Side-chain swaps in a minibinder against TniQ

A phenylalanine on a short helix near the target's C terminus was the landmark of this site, an aromatic ring with leucines and aspartates close by in the chain. The target was TniQ from Alphaproteobacteria, possibly just one domain of it, and the binder was a helical miniprotein of 94 residues. The structures here were models, and every effect on binding should be read as a prediction drawn from them, with nothing measured.

Target sequence: MPFELFRAPIIPASPAGLSTDELRRYLGVGRNNVAAIARRFGLENLHGIYPESVVWRQLFGLGPGDDAALAALREPLADIAWVSRATGVPQSTIRGHLRSGHWRYDGGVQLGDTHNDAFPRLRRWIPTVIRSRRCGSPLPIFASIPPLPANPVGDEARAELARTTTDEQPPDDVFAALLADPAPASR

Starting binder sequence: SRAEERDRRLALAHNLFAYWLQKHPPEAGRGDLEPLLARMRELAGGDEELLRKVERLRDAYERFARGDLEAYYEFREAFWAYIAARKEARRRAR

In silico complex, binder last:
Amino acid sequence: MPFELFRAPIIPASPAGLSTDELRRYLGVGRNNVAAIARRFGLENLHGIYPESVVWRQLFGLGPGDDAALAALREPLADIAWVSRATGVPQSTIRGHLRSGHWRYDGGVQLGDTHNDAFPRLRRWIPTVIRSRRCGSPLPIFASIPPLPANPVGDEARAELARTTTDEQPPDDVFAALLADPAPASR
Amino acid sequence: SRAEERDRRLALAHNLFAYWLQKHPPEAGRGDLEPLLARMRELAGGDEELLRKVERLRDAYERFARGDLEAYYEFREAFWAYIAARKEARRRAR
């Protein structure tokens, strides 16, 4: 039997989705990177939970279409070292082929910022997609689910909102004031 | 314009409410959405398409309040779809 490059799936403890630590382990990143990656991909921390379907959708534009796809999506994401072992292609060659467009496997997703080295460049792959291509076997059935669009209010408007309220207060008085009609010009 | 100022204030109220929802567990009756919905219905002015978008937003919030955390994202998307449609309706009326 060939050596198995399989890692145990991450089954969320909550039916609502992944905890922050489960998401960290799924992505294969340090704790310091999770919040930045989540923001980059539009993953909101909802009481310490990230719904799985949103994680897959925002990272890959995919959802599970069958049980095999669900199992595939729950396997921790592979880094370039794993892909190098699975394919027999040296890491430097993988990087060169991704840049030139000659990479013959799935391209994965880049989790880190491409514009500077303040965040490590963190390319990740769904391991089953690599294994299936390497072995010539069919992929599980994935549903194509385009990512949710960015919030059109933008970062500047979010920052302005944060300056005018506190996240420790119920918004009732501010909410009521914002929903009221502007006062007439003359009194 | 006054219509643009109303949209900006509505968007700030929505984002404040959405930010509050990120910080607090879903609970029935907590965080009263009805003032936002009432304002959105009033500003829809009888436009059936806009009113349908208000109901989509309400339905997403109710699912979120029952613990369907994915519905948070539909709640936000439904709001921005409403705002976009309002802007388009004003453009066509000019």
């Amino acid at each position: 039997m060939p050596f198995e490059l399989f890692r145990a799936p991450i089954i969320p403890a909550s039916p609502a989705g992944l905890s922050t630590d489960e998401l960290r382990r799924y992505l294969g990143v340090g704790r310091n990177n999770v919040a930045a990656i989540a923001r980059r991909f539009g993953l909101e921390n909802l009481h310490g939970i990230y719904p799985e379907s949103v994680v897959w959708r925002q990272l890959f534009g995919l959802g599970p279409g069958d049980d095999a796809a669900l199992a595939a999506l729950r396997e921790p994401l592979a880094d370039i070292a794993w892909v190098s072992r699975a394919t027999g292609v040296p890491q430097s060659t993988i990087r060169g082929h991704l840049r030139s467009g000659h990479w013959r496997y799935d391209g994965g997703v880049q989790l880190g910022d491409t514009h500077n080295d303040a965040f490590p460049r963190l390319r990740r792959w769904i391991p089953t997609v690599i294994r299936s291509r390497r072995c010539g076997s069919p992929l599980p059935i994935f549903a194509s689910i385009p990512p949710l669009p960015a919030n059109p209010v933008g970062d500047e408007a979010r920052a302005e909102l944060a300056r005018t309220t506190t996240d420790e207060q119920p918004p009732d008085d501010v909410f009521a004031a914002l929903l009221a009609d502007p006062a007439p010009a003359s009194r | 314009s006054r219509a643009e100022e109303r949209d900006r204030r509505l968007a700030l109220a929505h984002n404040l409410f959405a930010y509050w929802l990120q910080k607090h567990p879903p609970e029935a009756g907590r965080g009263d959405l009805e003032p936002l919905l009432a304002r959105m219905r009033e500003l829809a002015g009888g436009d059936e398409e806009l009113l349908r978008k208000v109901e989509r937003l309400r339905d997403a919030y109710e699912r979120f309040a029952r613990g369907d955390l994915e519905a948070y994202y539909e709640f936000r998307e439904a709001f921005w779809a409403y705002i976009a449609a309002r802007k388009e309706a004003r453009r066509r009326a000019r």

That phenylalanine was F175. In the starting model, the binder's first helix lay against it and the neighboring L178 and L179, while the fourth helix covered a second patch around target E44, L46 and V54. Each variant carried one swap and was compared with the template, meaning the best design up to that point.

The first swap was Q22E, in helix 1. Binder Q22 hydrogen-bonded to target E44 and rested against E44 and L46. The calculation strongly disfavored the variant. The new glutamate found a salt bridge with target R158, but it also sat close to the carboxylate of E44. Trading a hydrogen bond for repulsion between like charges probably cost more than the bridge returned.

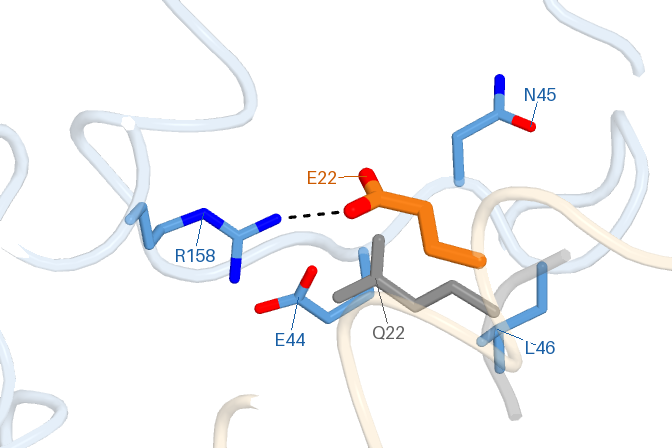
Q22E near target E44, L46 and R158, with the old side chain in gray, the new one in orange and target residues in blue. These views use one predicted model apiece and draw its polar contacts as dashes; the text counts only contacts that most of the models share.

L36Q changed a helix 2 leucine that only grazed target F175 and L179. This variant was a much poorer predicted binder. The glutamine kept a faint contact with F175, and the binder shifted on the target. The leucine may have supported the helix packing behind this greasy patch, a job ill suited to a polar amide.

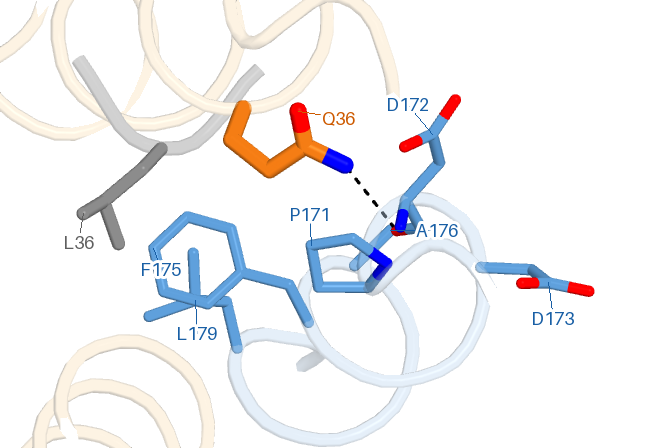
L36Q with target F175, A176 and L179.

In helix 1, R9Y replaced an arginine that hydrogen-bonded to the backbone of target A177, L178 and A180 and lay against L178 and P182. It came out far behind in the prediction, and the model could no longer place the binder reliably. One possible reason was that a broad, rigid ring could not fit where a flexible chain had threaded.

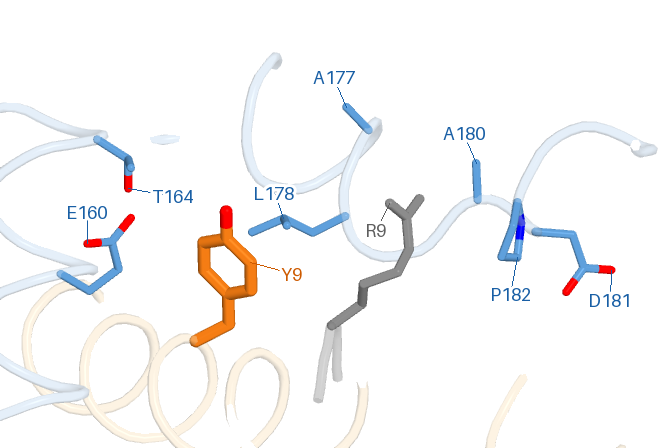
R9Y laid onto the template's pose, with target A177, L178, A180 and P182.

E70M, in helix 4, exchanged a glutamate that hydrogen-bonded to target S53. By the score it was far inferior. The methionine settled against target P51 and V54, and binder Y19 picked up a contact with target R158. The added packing apparently could not make up for losing a polar partner for the serine hydroxyl.

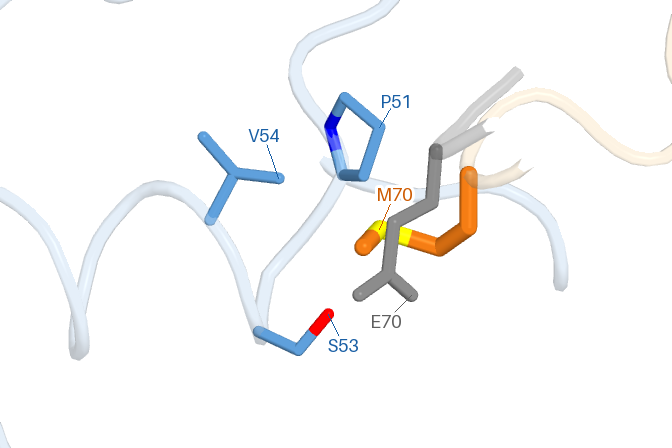
E70M with target P51, S53 and V54.

E5M altered a glutamate near the start of helix 1 that just brushed target P182. The variant fell well behind the template in the prediction. The methionine made no lasting contact with the target. Elsewhere, binder Y19 and L36 gained contacts with target R158 and L179, respectively, while binder Q22 lost its hydrogen bond to E44. The local contacts did not explain so large an effect.

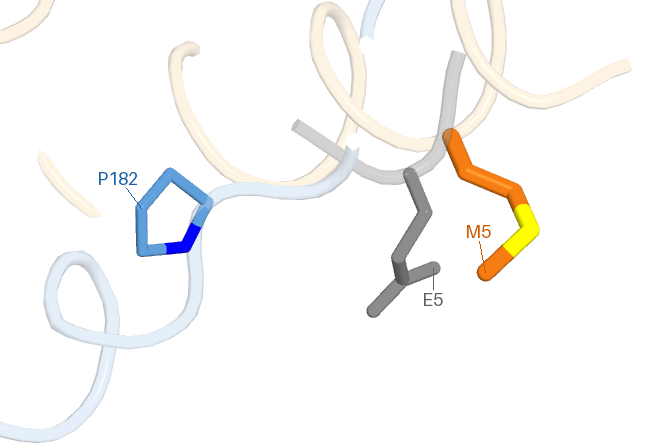
E5M beside target P182.

Further along helix 1, W20Q replaced a tryptophan lying against target Q169 and P170. Predicted binding was much poorer, and no dependable binding position emerged. Proline rings pack well on aromatic faces, and glutamine probably offered too little flat, nonpolar surface to hold this stretch of the target.

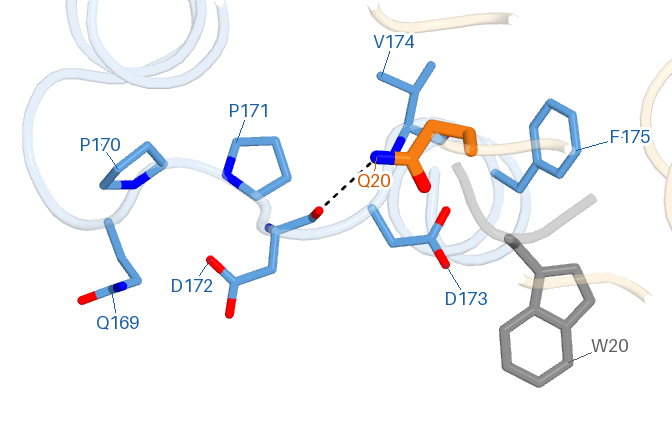
W20Q with the target segment from Q169 to F175.

Y73N changed a helix 4 tyrosine that hydrogen-bonded to the backbone of target E44 and nestled among E44, L46, P51, V54 and L148. The calculation disfavored it heavily and left the binder's placement uncertain. Asparagine was presumably too short either to fill that largely hydrophobic space or to reach the backbone as the tyrosine had.

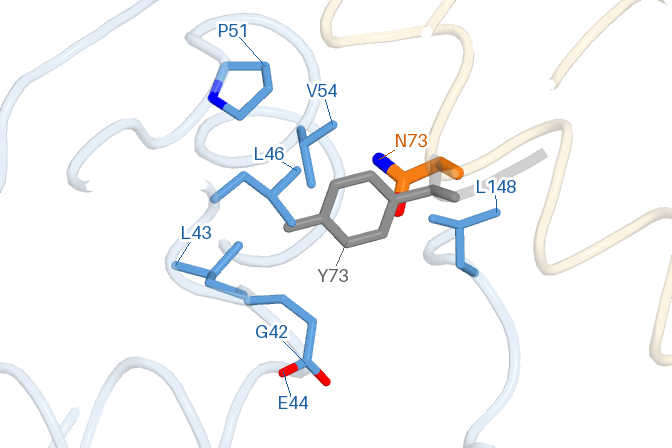
Y73N laid onto the template's pose, with target E44, L46, P51, V54 and L148.

D32R reversed the charge of a helix 2 aspartate that made only glancing contact with target F175. The variant came out ahead in the prediction and became the template. The arginine formed a salt bridge with target D172, hydrogen-bonded to the backbone of P170, and lay along P170 and F175. The likely gain came from putting a long, positive side chain beside an acidic stretch that had previously faced another acid.

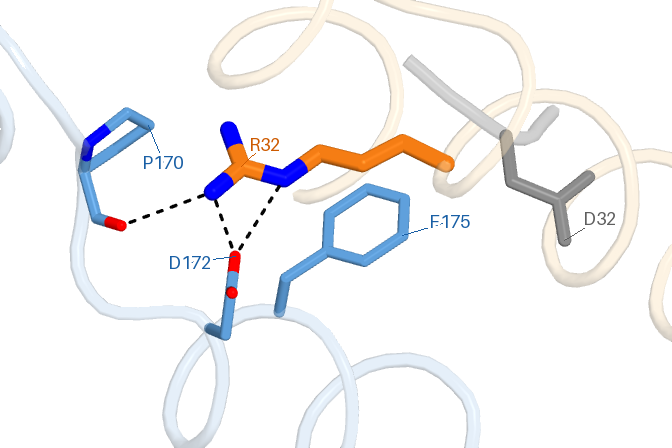
D32R with target P170, D172 and F175.

W80D, in helix 4, replaced a tryptophan resting on target N151, P152 and V153. This was a far poorer predicted binder, with no well-defined arrangement on the target. A small, charged aspartate could hardly cover the loop as the indole had, and it would be costly to strip of water there.

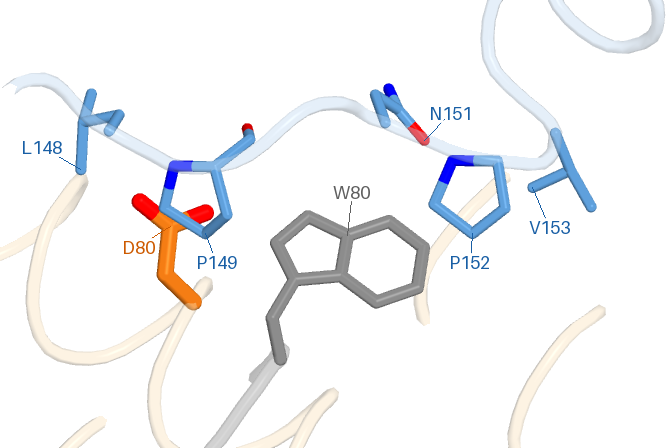
W80D laid onto the template's pose, with target N151, P152 and V153.

At the binder's N terminus, R2P changed an arginine that hydrogen-bonded to the backbone of target P182. It was markedly inferior by the score, and the docking became unreliable. Proline could not donate that bond and might have altered the start of the helix, though the effect was large for so peripheral a contact.

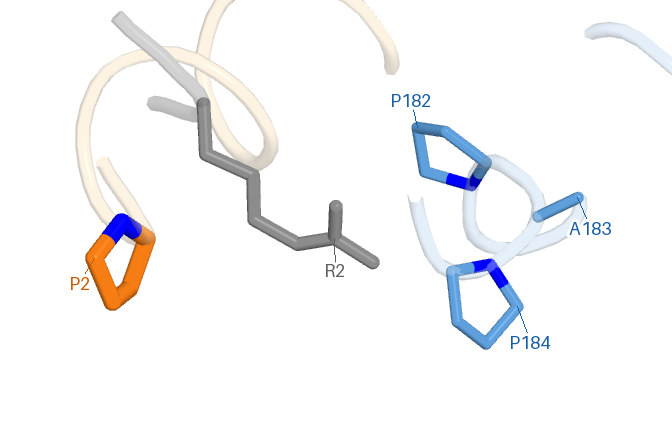
R2P laid onto the template's pose, with target P182, A183 and P184.

E77K reversed a charge in helix 4, where the glutamate in this template formed a salt bridge with target R57 and touched L148. The prediction was essentially unchanged, and the swap was not kept. The lysine put a positive charge near R57 without evident penalty, which suggested that the original bridge contributed little, perhaps because water screened it.

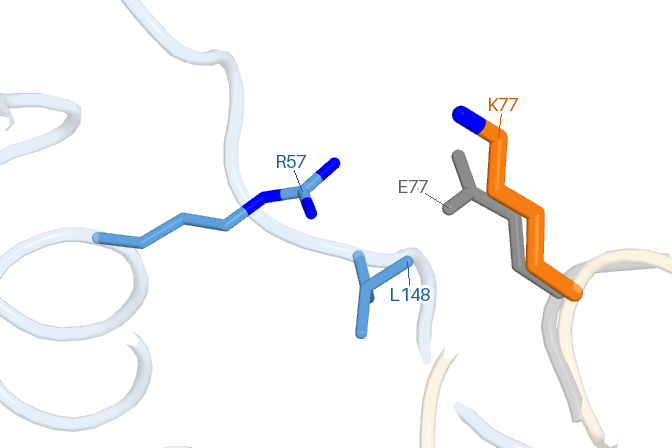
E77K with target R57 and L148.

R32K revisited the new arginine, with its salt bridge to target D172, backbone hydrogen bond to P170 and packing against P170 and F175. The two designs were about level by the score, so arginine stayed. The lysine kept the D172 bridge and made a hydrogen bond and packing contact with target Q169, while binder K23 lost a bridge to target D167. Positive charge within reach of D172 seemed to matter more than which residue supplied it.

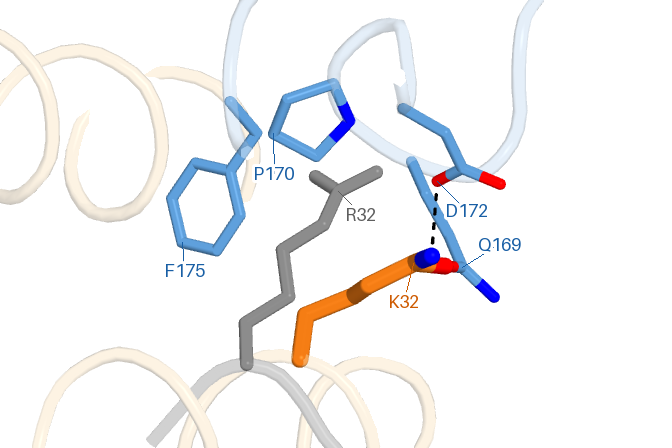
R32K with target Q169, P170, D172 and F175.

P35R replaced a proline within helix 2 that lightly touched target F175 and L179. The calculation favored this variant, and it took over as the template, carrying D32R with it. The new arginine packed against F175, although binder R32 gave up its packing on P170. Better coverage of the ring, a more regular helix without proline, and more positive charge near an acidic segment could each have helped; this swap could not separate them.

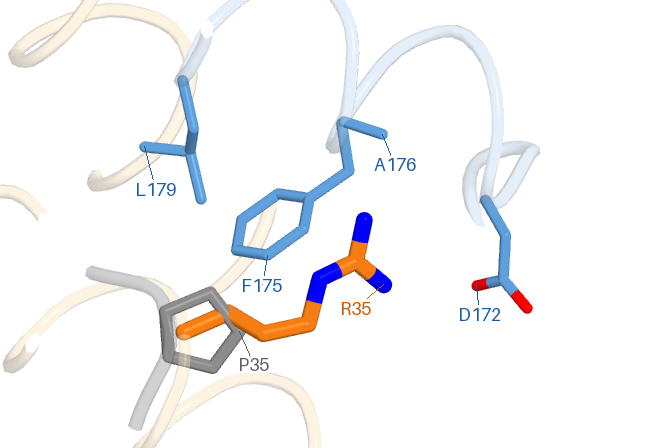
P35R with target D172, F175, A176 and L179.

Y19W enlarged a helix 1 tyrosine that, in this template, hydrogen-bonded to target R158 and the backbone of G154 and lay against A157, R158 and L161. The variant was a poorer predicted binder. Tryptophan still touched R158 and L161 but made neither hydrogen bond. Binder N15 moved from target A157 to V153, and binder Q22 lost its backbone bond to target H47. The larger ring, lacking a hydroxyl, seemed to fit less well and to disturb its neighbors.

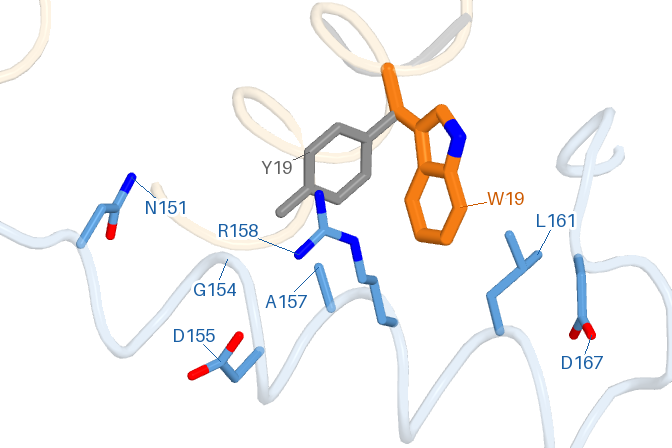
Y19W with target G154, A157, R158 and L161.

L12N changed a helix 1 leucine that sat among target E156, A157 and L178. It came out behind in the prediction. The asparagine touched only L178. Binder R8 also lost its salt bridge to E156, and binder N15 lost its hydrogen bond to target N151 and its contact with A157. The leucine had probably tied two target helices together with a nonpolar surface that asparagine could not supply.

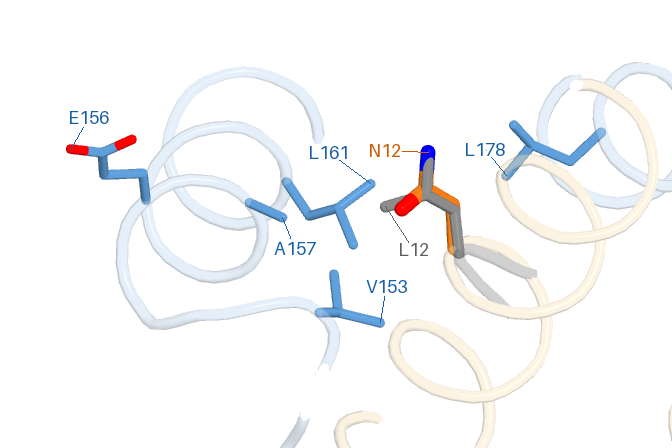
L12N with target E156, A157 and L178.

R32K was then tried with R35 in place. Here R32 bridged to target D172, hydrogen-bonded to the P170 backbone and touched F175. Again the calculation showed no real preference, and arginine remained. Lysine preserved the salt bridge and the F175 contact without the backbone bond, supporting the idea that this bond was dispensable.

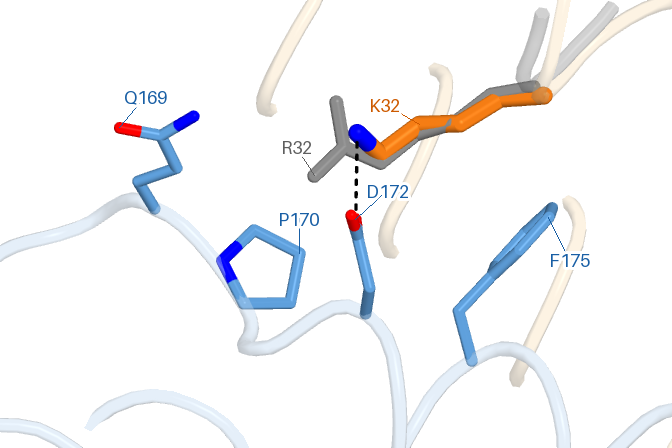
R32K in the R35 template, with target P170, D172 and F175.

Q22K returned to the glutamine that hydrogen-bonded to target E44, rested on E44 and L46, and now shared a backbone-to-backbone bond with H47. This variant was superior by the score and became the template. Lysine kept the packing and the backbone bond and formed a salt bridge with E44, although binder N15 lost its bond to target N151 and binder W80 its contact with P152. Together with Q22E, this pointed to charge complementarity with E44 as the deciding factor.

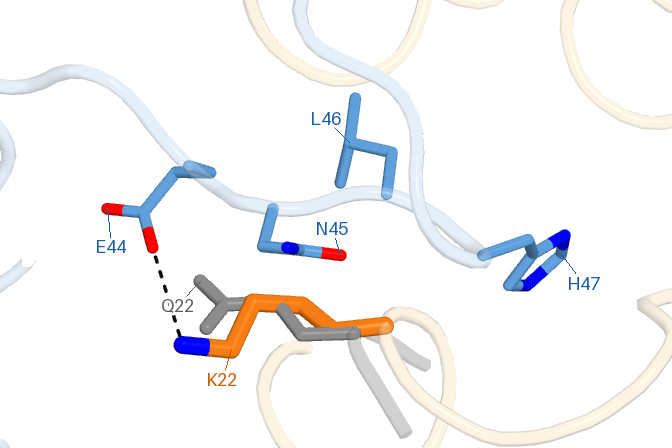
Q22K with target E44, L46 and H47.

R9M replaced the arginine that, in this template, hydrogen-bonded to the backbone of target A177 and A180 and lay against L178 and P182. Predicted binding was about the same, and the swap was not carried forward. Methionine kept both packing contacts with neither hydrogen bond. The position therefore seemed to need a slender, flexible chain more than a charge, and the trouble with tyrosine had more likely been its shape.

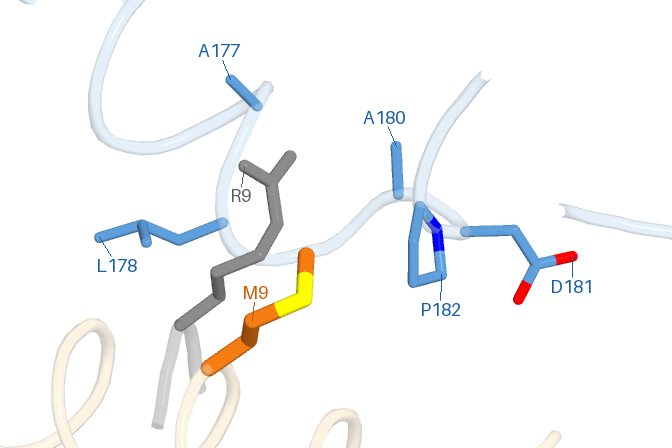
R9M with target A177, L178, A180 and P182.

The best design overall combined D32R, P35R and Q22K. It was a far better predicted binder than the starting design, and its interface was modeled with confidence.

Final binder sequence: SRAEERDRRLALAHNLFAYWLKKHPPEAGRGRLERLLARMRELAGGDEELLRKVERLRDAYERFARGDLEAYYEFREAFWAYIAARKEARRRAR

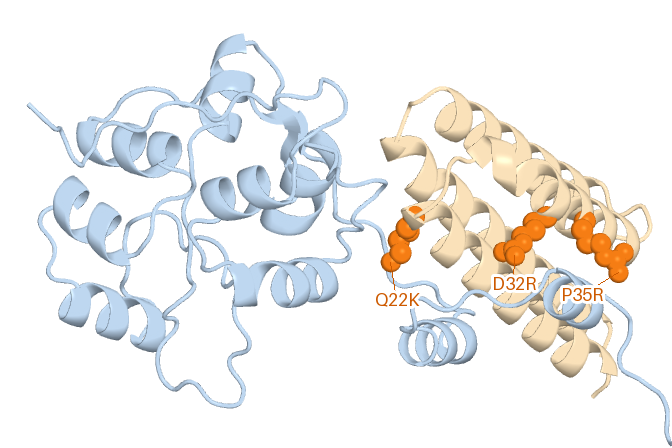
The final complex, with the target in pale blue, the binder in pale orange and the side chains that differ from the start as orange spheres.

Against this target, the predictions favored long, positive side chains laid over a nonpolar and aromatic base. Binder position 22 did best with lysine facing target E44, position 32 took arginine or lysine facing D172, and position 35 preferred arginine to proline beside F175. The aromatic residues W20, Y73 and W80 appeared to anchor the binder, respectively, by the target's Q169 and P170, in the patch around L46, V54 and L148, and on the loop at N151. Leucine was favored at 12 and 36, tyrosine over tryptophan at 19, and glutamate over methionine at 70, opposite target S53. Position 9 accepted a flexible arginine or methionine against L178 and P182, and position 77 tolerated either charge.

The calculations argued against an acid facing E44, smaller polar residues in place of the aromatic anchors or those leucines, and a rigid ring at position 9. They also favored leaving R2 and E5 alone, although the sparse contacts at that end of the binder did not fully explain why.